# Nanobody mutations against a Bradyrhizobium DUF6894 protein

The target is a DUF6894 domain-containing protein from Bradyrhizobium.

Target sequence: MPRYYFDSRDNEKFVSDEIGVEVASLQEVKTLASTAMAELARDVLPGSVARRLAIEVRDEFGLLLSVCLRFEIEPARQIT

Starting nanobody, numbered sequentially along its chain: EVQLVESGGGLVQAGGSLRLSCVASGITRISPIMAWYRQPPGNERDWVATIFGDITNYADSVKGRFTVSRDNAKNTLYLQMNSLEPEDTATYYCWDLHRKIWGQGTLVTVSS

Predicted complex (target, then binder):
């Protein structure tokens, strides 16, 4: 089975996956990356005003795909 | 404030079994990617197993003998170790990949 690496990015903070996991299909890779993004967002977004998150998936040939999330709280009117 | 605490280590005879636990505190949920490492006396930490959702991967030296699992409701990672060998003697650590935190370790000693 191919091995994939799931790096994470939280604004300037980068965490490299040096272990990886063997996954049978690209569809499952996308599901795992999306799940990792959902869990990361749950942990870090409460209390944030703006944030940029990514799960960057690598294989033996390099970067394969990224799951990206851009978060902003936008006021609809001025808040005093 | 986030802590990982391993337990379940001890002295066991070769061929025996142990179940290690890693309990997380200060968070509502352990990361989707968790790993077990071990550090034999006088050596570097070696990767043992990774769990990512339902996907598990193992080092060749433990395949078929060790099983990693998780209980998200209890914020707990497990390592079931069967058919233990003296070469499995080490301090076992859990690792939360995305948070970059280690547990404190639990010692496993396998006597012949």
């Amino acid at each position: 089975m191919p091995r994939y690496y799931f790096d994470s990015r939280d604004n300037e903070k980068f965490v490299s996956d040096e272990i990886g996991v063997e996954v049978a299909s690209l569809q499952e890779v996308k599901t795992l990356a999306s799940t990792a993004m959902a869990e990361l967002a749950r942990d870090v977004l409460p209390g944030s005003v703006a944030r940029r998150l990514a799960i960057e998936v690598r294989d033996e040939f390099g970067l394969l795909l990224s799951v990206c999330l851009r978060f902003e709280i936008e006021p609809a009117r001025q808040i005093t | 404030e986030v802590q990982l605490v391993e337990s379940g280590g001890g002295l066991v005879q070769a061929g025996g079994s142990l179940r290690l636990s890693c309990v997380a505190s200060g968070i509502t949920r352990i990361s989707p990617i968790m790993a077990w490492y071990r550090q034999p006396p006088g050596n570097e930490r070696d990767w043992v197993a990774t769990i990512f959702g339902d996907i598990t991967n193992y080092a060749d030296s433990v395949k078929g003998r060790f099983t990693v699992s998780r209980d998200n409701a209890k914020n707990t990672l497990y390592l079931q170790m069967n058919s233990l060998e003296p070469e499995d003697t080490a301090t076992y650590y859990c690792w939360d990949l995305h948070r970059k935190i280690w547990g404190q370790g639990t010692l496993v000693t396998v006597s012949s």

All structures and binding effects here are predicted by computation, not measured in a laboratory.

## CDR2 and CDR3

In the starting nanobody, F52 in CDR2 rests against target F6, V21, L32 and A36, and K100 in CDR3 touches target V15. What happens with F52Q and K100R together?

The candidate is predicted to bind far worse than its parent, the best design so far, and has no reliable pose. Polar glutamine probably suits that hydrophobic patch poorly, though the two mutations cannot be separated.

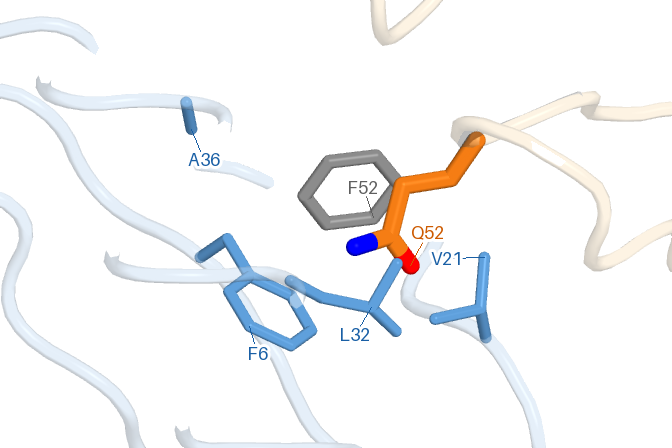
F52Q overlaid on the parent's pose near F6, V21, L32 and A36, with the old side chain gray, the new one orange and target residues blue. The close-ups each come from a single predicted structure, whose polar contacts are dashed; the description keeps to bonds found in a majority of the models.

Nearby, binder N57 contacts target V21 and E22 and hydrogen-bonds to the E22 backbone. How does N57T fare alongside F52W, on the same hydrophobic patch?

This is a large predicted loss, again without a dependable pose. Tryptophan may be too bulky, threonine may miss the hydrogen bond, or both.

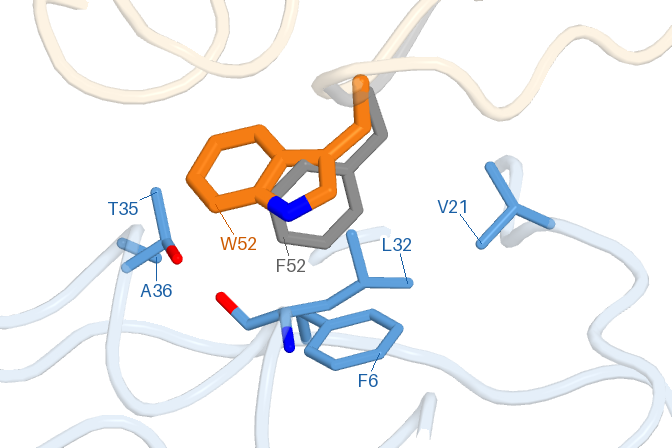
F52W overlaid on the parent's pose near target F6, V21, L32 and A36.

Binder L97 in CDR3 lies against D17 in a target loop. What does L97D do?

It is far superior by the score and becomes the parent. D97 touches target I19, where binder T50 and W95 replace Y37 and W47, and binder K100 gains a hydrogen bond to the target S16 backbone. These shifts may outweigh the repulsion expected between D97 and target D17.

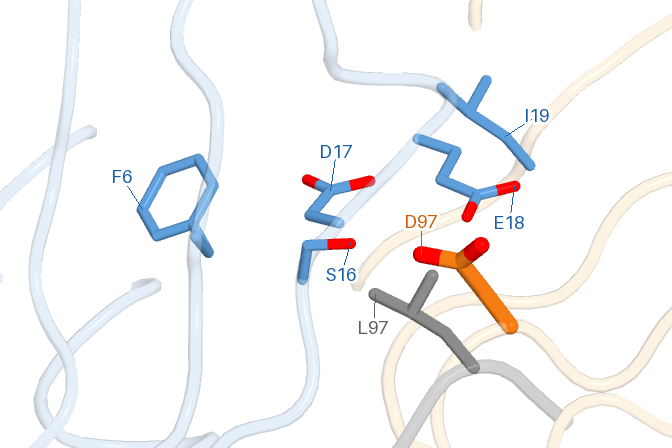
L97D beside target S16, D17, E18 and I19.

What follows from N57I alone, at the binder residue that touches target V21 and bonds to the E22 backbone?

Predicted binding is far worse, and the model finds no convincing pose. Isoleucine's side chain cannot form hydrogen bonds, which suggests that asparagine's polar amide matters here.

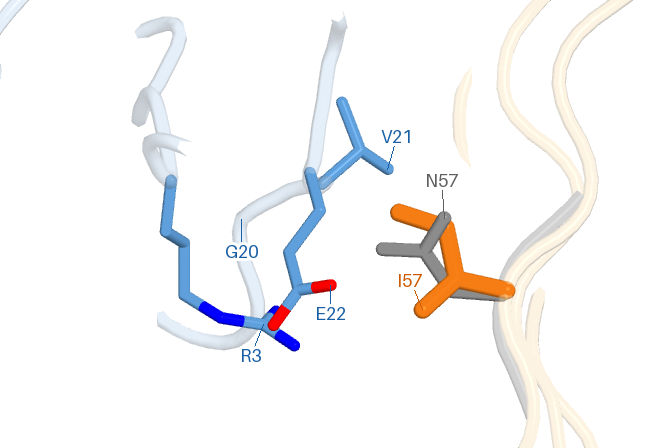
N57I overlaid on the parent's pose near target G20, V21 and E22.

## CDR1 and the target's helical face

In CDR1, R29 forms a salt bridge with target E39 near the like-charged R42, while I33 grazes target F6 and D17. What is the effect of R29N with I33V?

The pair is far inferior by the score. N29 only brushes target E39, R42 and D43, and V33 makes no lasting contact. The missing salt bridge is a plausible cause, but I33V may contribute.

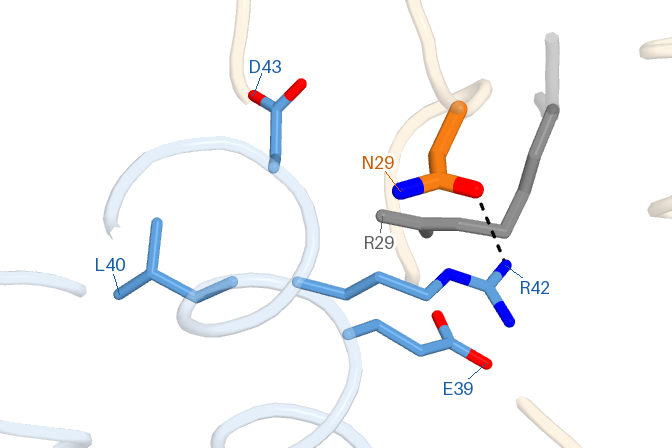
R29N beside target E39, L40, R42 and D43.

Binder T28 in CDR1 has no stable target contact, and H98 in CDR3 just reaches the target's strand residues S8 and V15. How do T28P and H98Y change things?

They bring a predicted gain, and both are carried forward. Y98 now sits firmly on S8 and V15, P28 skims target D43, and binder R29 shifts its packing from target E39 to R42. The larger ring may cover the strands better and proline may stiffen CDR1, but neither is tested alone.

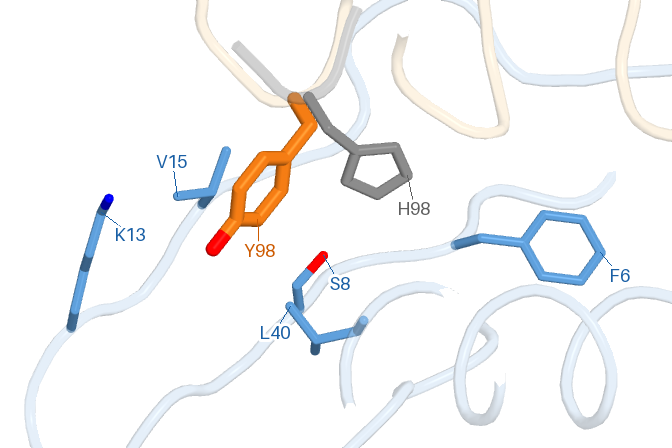
H98Y beside target F6, S8, V15 and L40.

Binder P32 in CDR1 lies on the target's helical A36 and E39, and F52 covers target F6, V21, L32 and A36. What comes of P32H with F52D?

A large predicted loss follows, with no trustworthy pose. Burying a charge among hydrophobic residues is probably costly, and histidine may also fit poorly in proline's place.

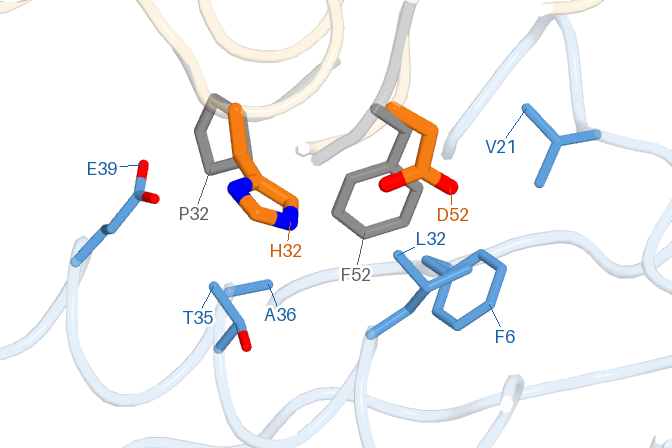
F52D and P32H overlaid on the parent's pose near target F6, V21, L32, A36 and E39.

F52Y adds just a hydroxyl to the binder ring on target F6, V21, L32 and A36. How does it compare?

The candidate is predicted to bind worse. Y52 touches the same four residues, so the contact pattern does not explain the drop. The hydroxyl may be awkward to accommodate in such nonpolar surroundings.

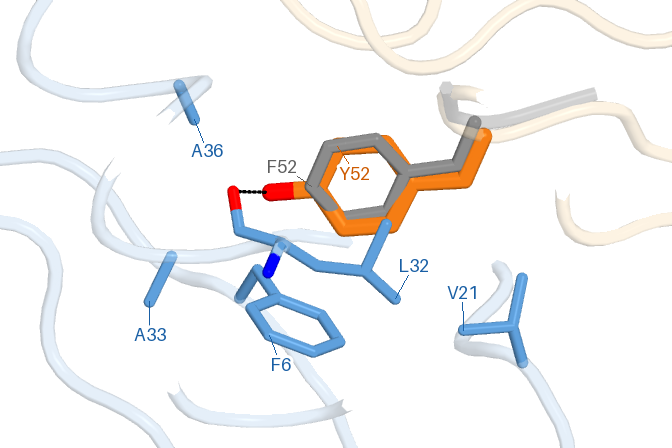
F52Y beside target F6, V21, L32 and A36.

## The target loop from D17 to E22

Binder D97 now touches target D17 and I19 and hydrogen-bonds to the E18 backbone, close to the negative charges of both D17 and E18. What does reversing its charge with D97K do?

It is far inferior by the score. K97 touches D17 without a salt bridge and bonds to the target F6 backbone instead. Binder T50 and W95 leave target I19, and T50 also leaves V21. New contacts, including binder W47 on I19 and Y98 with target D10, apparently do not compensate.

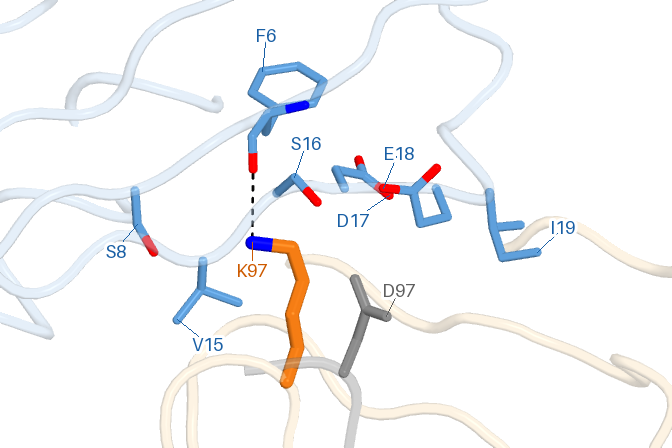
D97K beside target F6, D17, E18 and I19.

Binder N57 and D97 bond to the target backbone at E22 and E18, respectively. How does the combination N57S and D97L fare?

The score is essentially level, so the parent stays. S57 loses the hydrogen bond and scarcely reaches target G20 and V21. L97 lies on target D17 and I19, binder Y37 and W47 displace T50 and W95 at I19, and binder P32 gains target L40. The two mutations could be neutral or could offset each other.

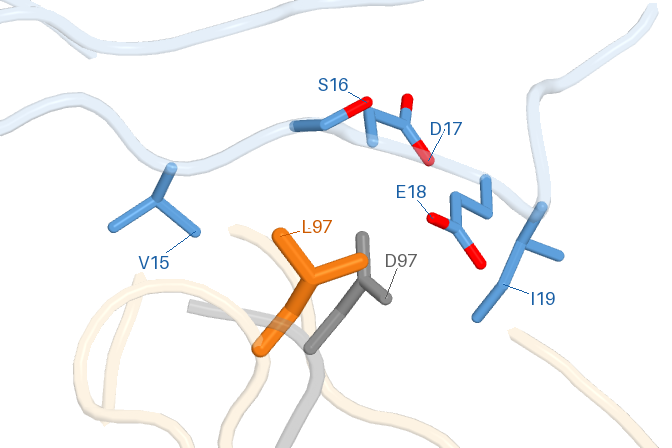
D97L, made together with N57S, beside target D17, E18 and I19.

What about D97L alone, replacing the binder aspartate beside target D17, E18 and I19 while keeping N57?

This candidate is superior by the score and becomes the parent. It shows the same contacts around target I19 and L40 as the previous one, implying that N57S cancelled the benefit there. Leucine removes a charge repulsion and suits I19. Yet aspartate was favored before P28 and Y98 arrived, so the preference at 97 appears to depend on the rest of the binder.

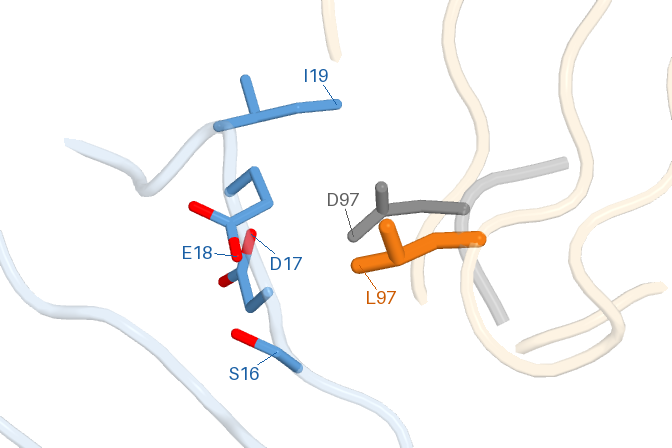
D97L beside target S16, D17, E18 and I19.

## The target's helix and strands

Binder P32 now nestles against target A36, E39 and L40. What is the result of P32F?

Predicted binding is far worse. F32 reaches target L32, T35, A36 and E39 but not L40. Binder F52 loses target A36, and binder T50 and N57 lose target V21, suggesting that the large ring pushes CDR2 out of place.

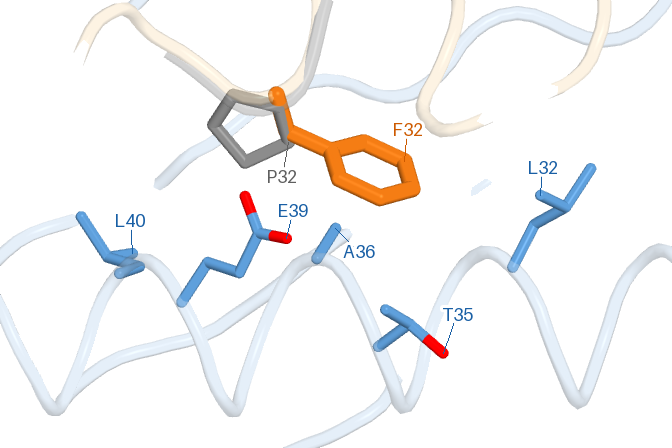
P32F beside target L32, T35, A36, E39 and L40.

In this parent, Y98 contacts target F6, S8, L40 and I55 and hydrogen-bonds to the F6 backbone. How does Y98N perform?

It gives a large predicted loss. The nanobody adopts a different pose, with N98 touching target A36 and bonding to its backbone. Asparagine is probably too small to span strands and helix as tyrosine does.

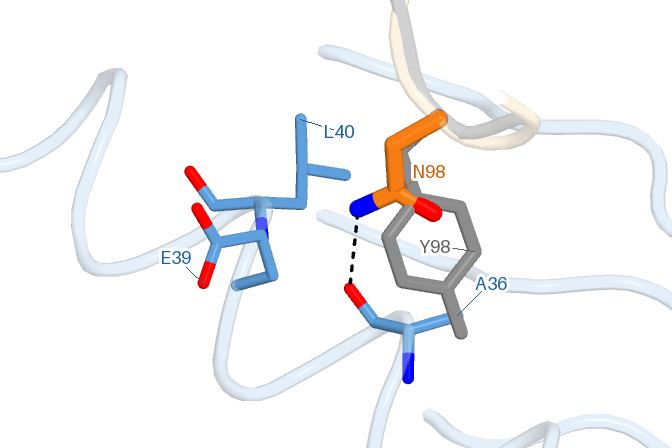
Y98N near target A36, E39 and L40, with the parent overlaid on the new pose.

Next to binder Y98, with its contacts to target F6, S8, L40 and I55, R99 makes a salt bridge with target D43. What happens with Y98E and R99L?

The candidate is far inferior by the score and cannot be placed with confidence. It gives up both an aromatic ring and a charge pair, and either could be responsible.

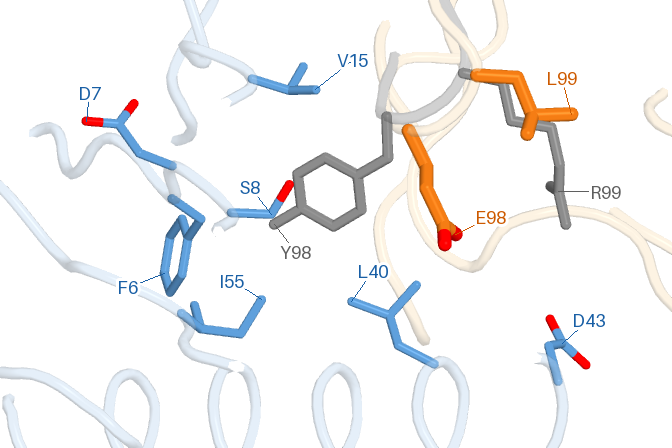
Y98E and R99L overlaid on the parent's pose near target F6, S8, L40, D43 and I55.

## Contacts across the three CDRs

Binder P32 sits on target A36, E39 and L40, while N57 holds target V21 and E22. What do P32R and N57V do together?

They are predicted to bind far worse, in an altered pose. R32 touches target E39 without a salt bridge, and V57 only skims target E22 and E28. Extra bulk at 32 and the lost hydrogen bond at 57 are both plausible causes.

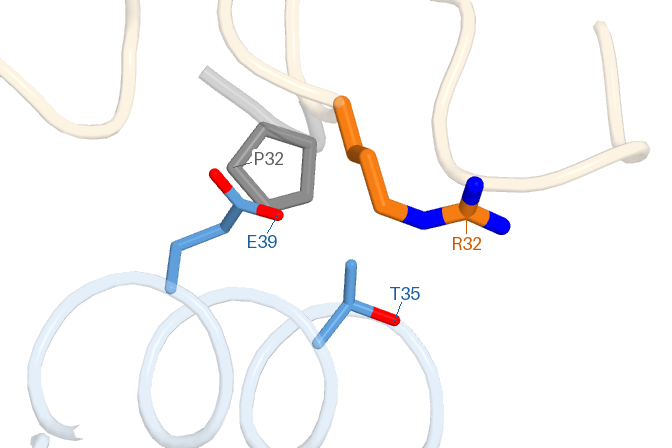
P32R near target T35 and E39, with the parent overlaid on the new pose.

N57R and L97W enlarge the binder residues lying on target V21 and E22 and on target D17 and I19, respectively. How does this candidate compare?

The predicted loss is large, and no credible pose emerges. Either side chain may crowd the target loop, despite the acidic residue within reach of the arginine.

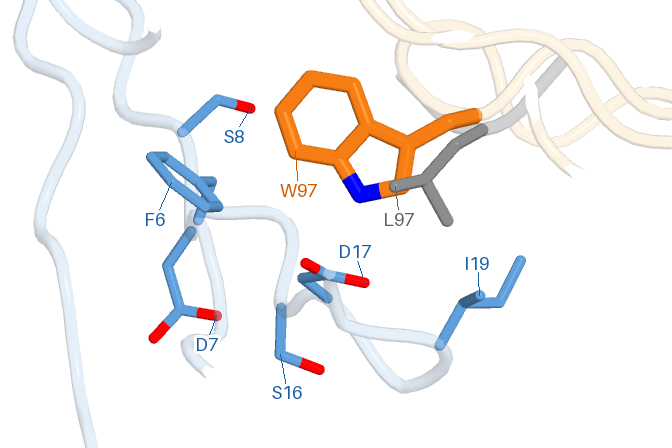
L97W overlaid on the parent's pose near target F6, S16, D17 and I19.

Binder I55 in CDR2 rests on target L32. What does I55Y bring?

It is far inferior by the score. Y55 touches target V23, E28 and L32 and hydrogen-bonds to E28, while binder T50 loses target V21. The ring may displace CDR2, but the contacts alone do not account for so large a drop.

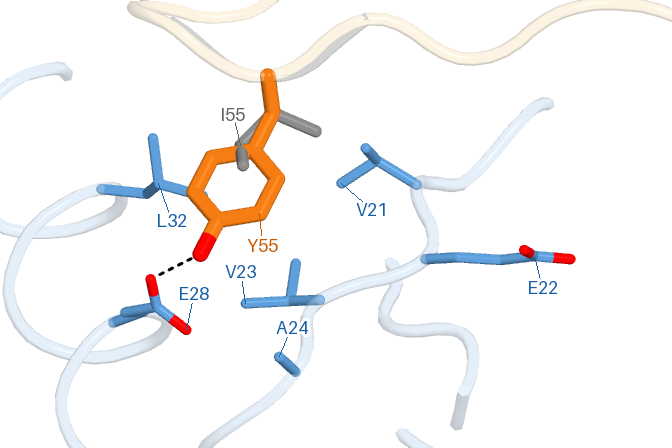
I55Y beside target V23, E28 and L32.

Binder K100 lies against target V15. How does K100F fare?

Predicted binding is far worse. F100 finds no consistent contact, and binder I55 replaces T50 on target V21. Lysine's flexible chain may reach V15 in a way that a rigid ring cannot.

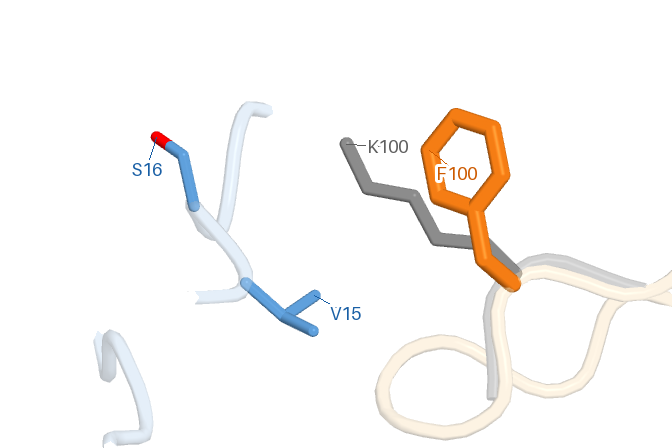
K100F near target V15 and S16.

## What this target favors

The best design carries T28P and H98Y, with leucine restored at 97. It has a confidently modelled interface and is predicted to bind far better than the starting nanobody.

Final sequence: EVQLVESGGGLVQAGGSLRLSCVASGIPRISPIMAWYRQPPGNERDWVATIFGDITNYADSVKGRFTVSRDNAKNTLYLQMNSLEPEDTATYYCWDLYRKIWGQGTLVTVSS

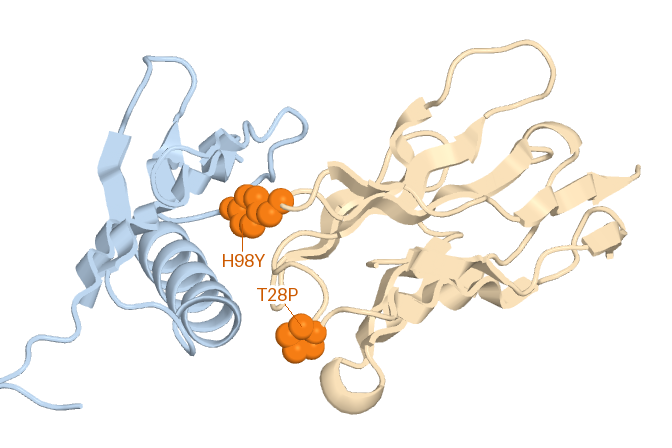
The final complex, with the target pale blue, the binder pale orange and the side chains that differ from the start shown as orange spheres.

The predictions favor closely fitted nonpolar residues at the core: binder F52 on target F6, V21, L32 and A36, compact P32 on target A36, E39 and L40, and binder I55 on target L32. Binder Y98, kept together with P28, supplies a large ring linking the target's strands to its helix.

Along the target loop, they favor binder N57 for its bond to the E22 backbone, and L97 with framework Y37 and W47 around target I19. Aspartate at 97 is preferred only in the earlier setting. At the edges, the best design keeps binder R29 and R99 paired with target D43, and flexible K100 on target V15.

The predictions argue against polar groups at binder position 52, larger rings at 32, 55 or 100, lysine at 97, shrinking Y98 and giving up the hydrogen bond at 57. More contacts or an opposite charge do not by themselves bring a predicted gain.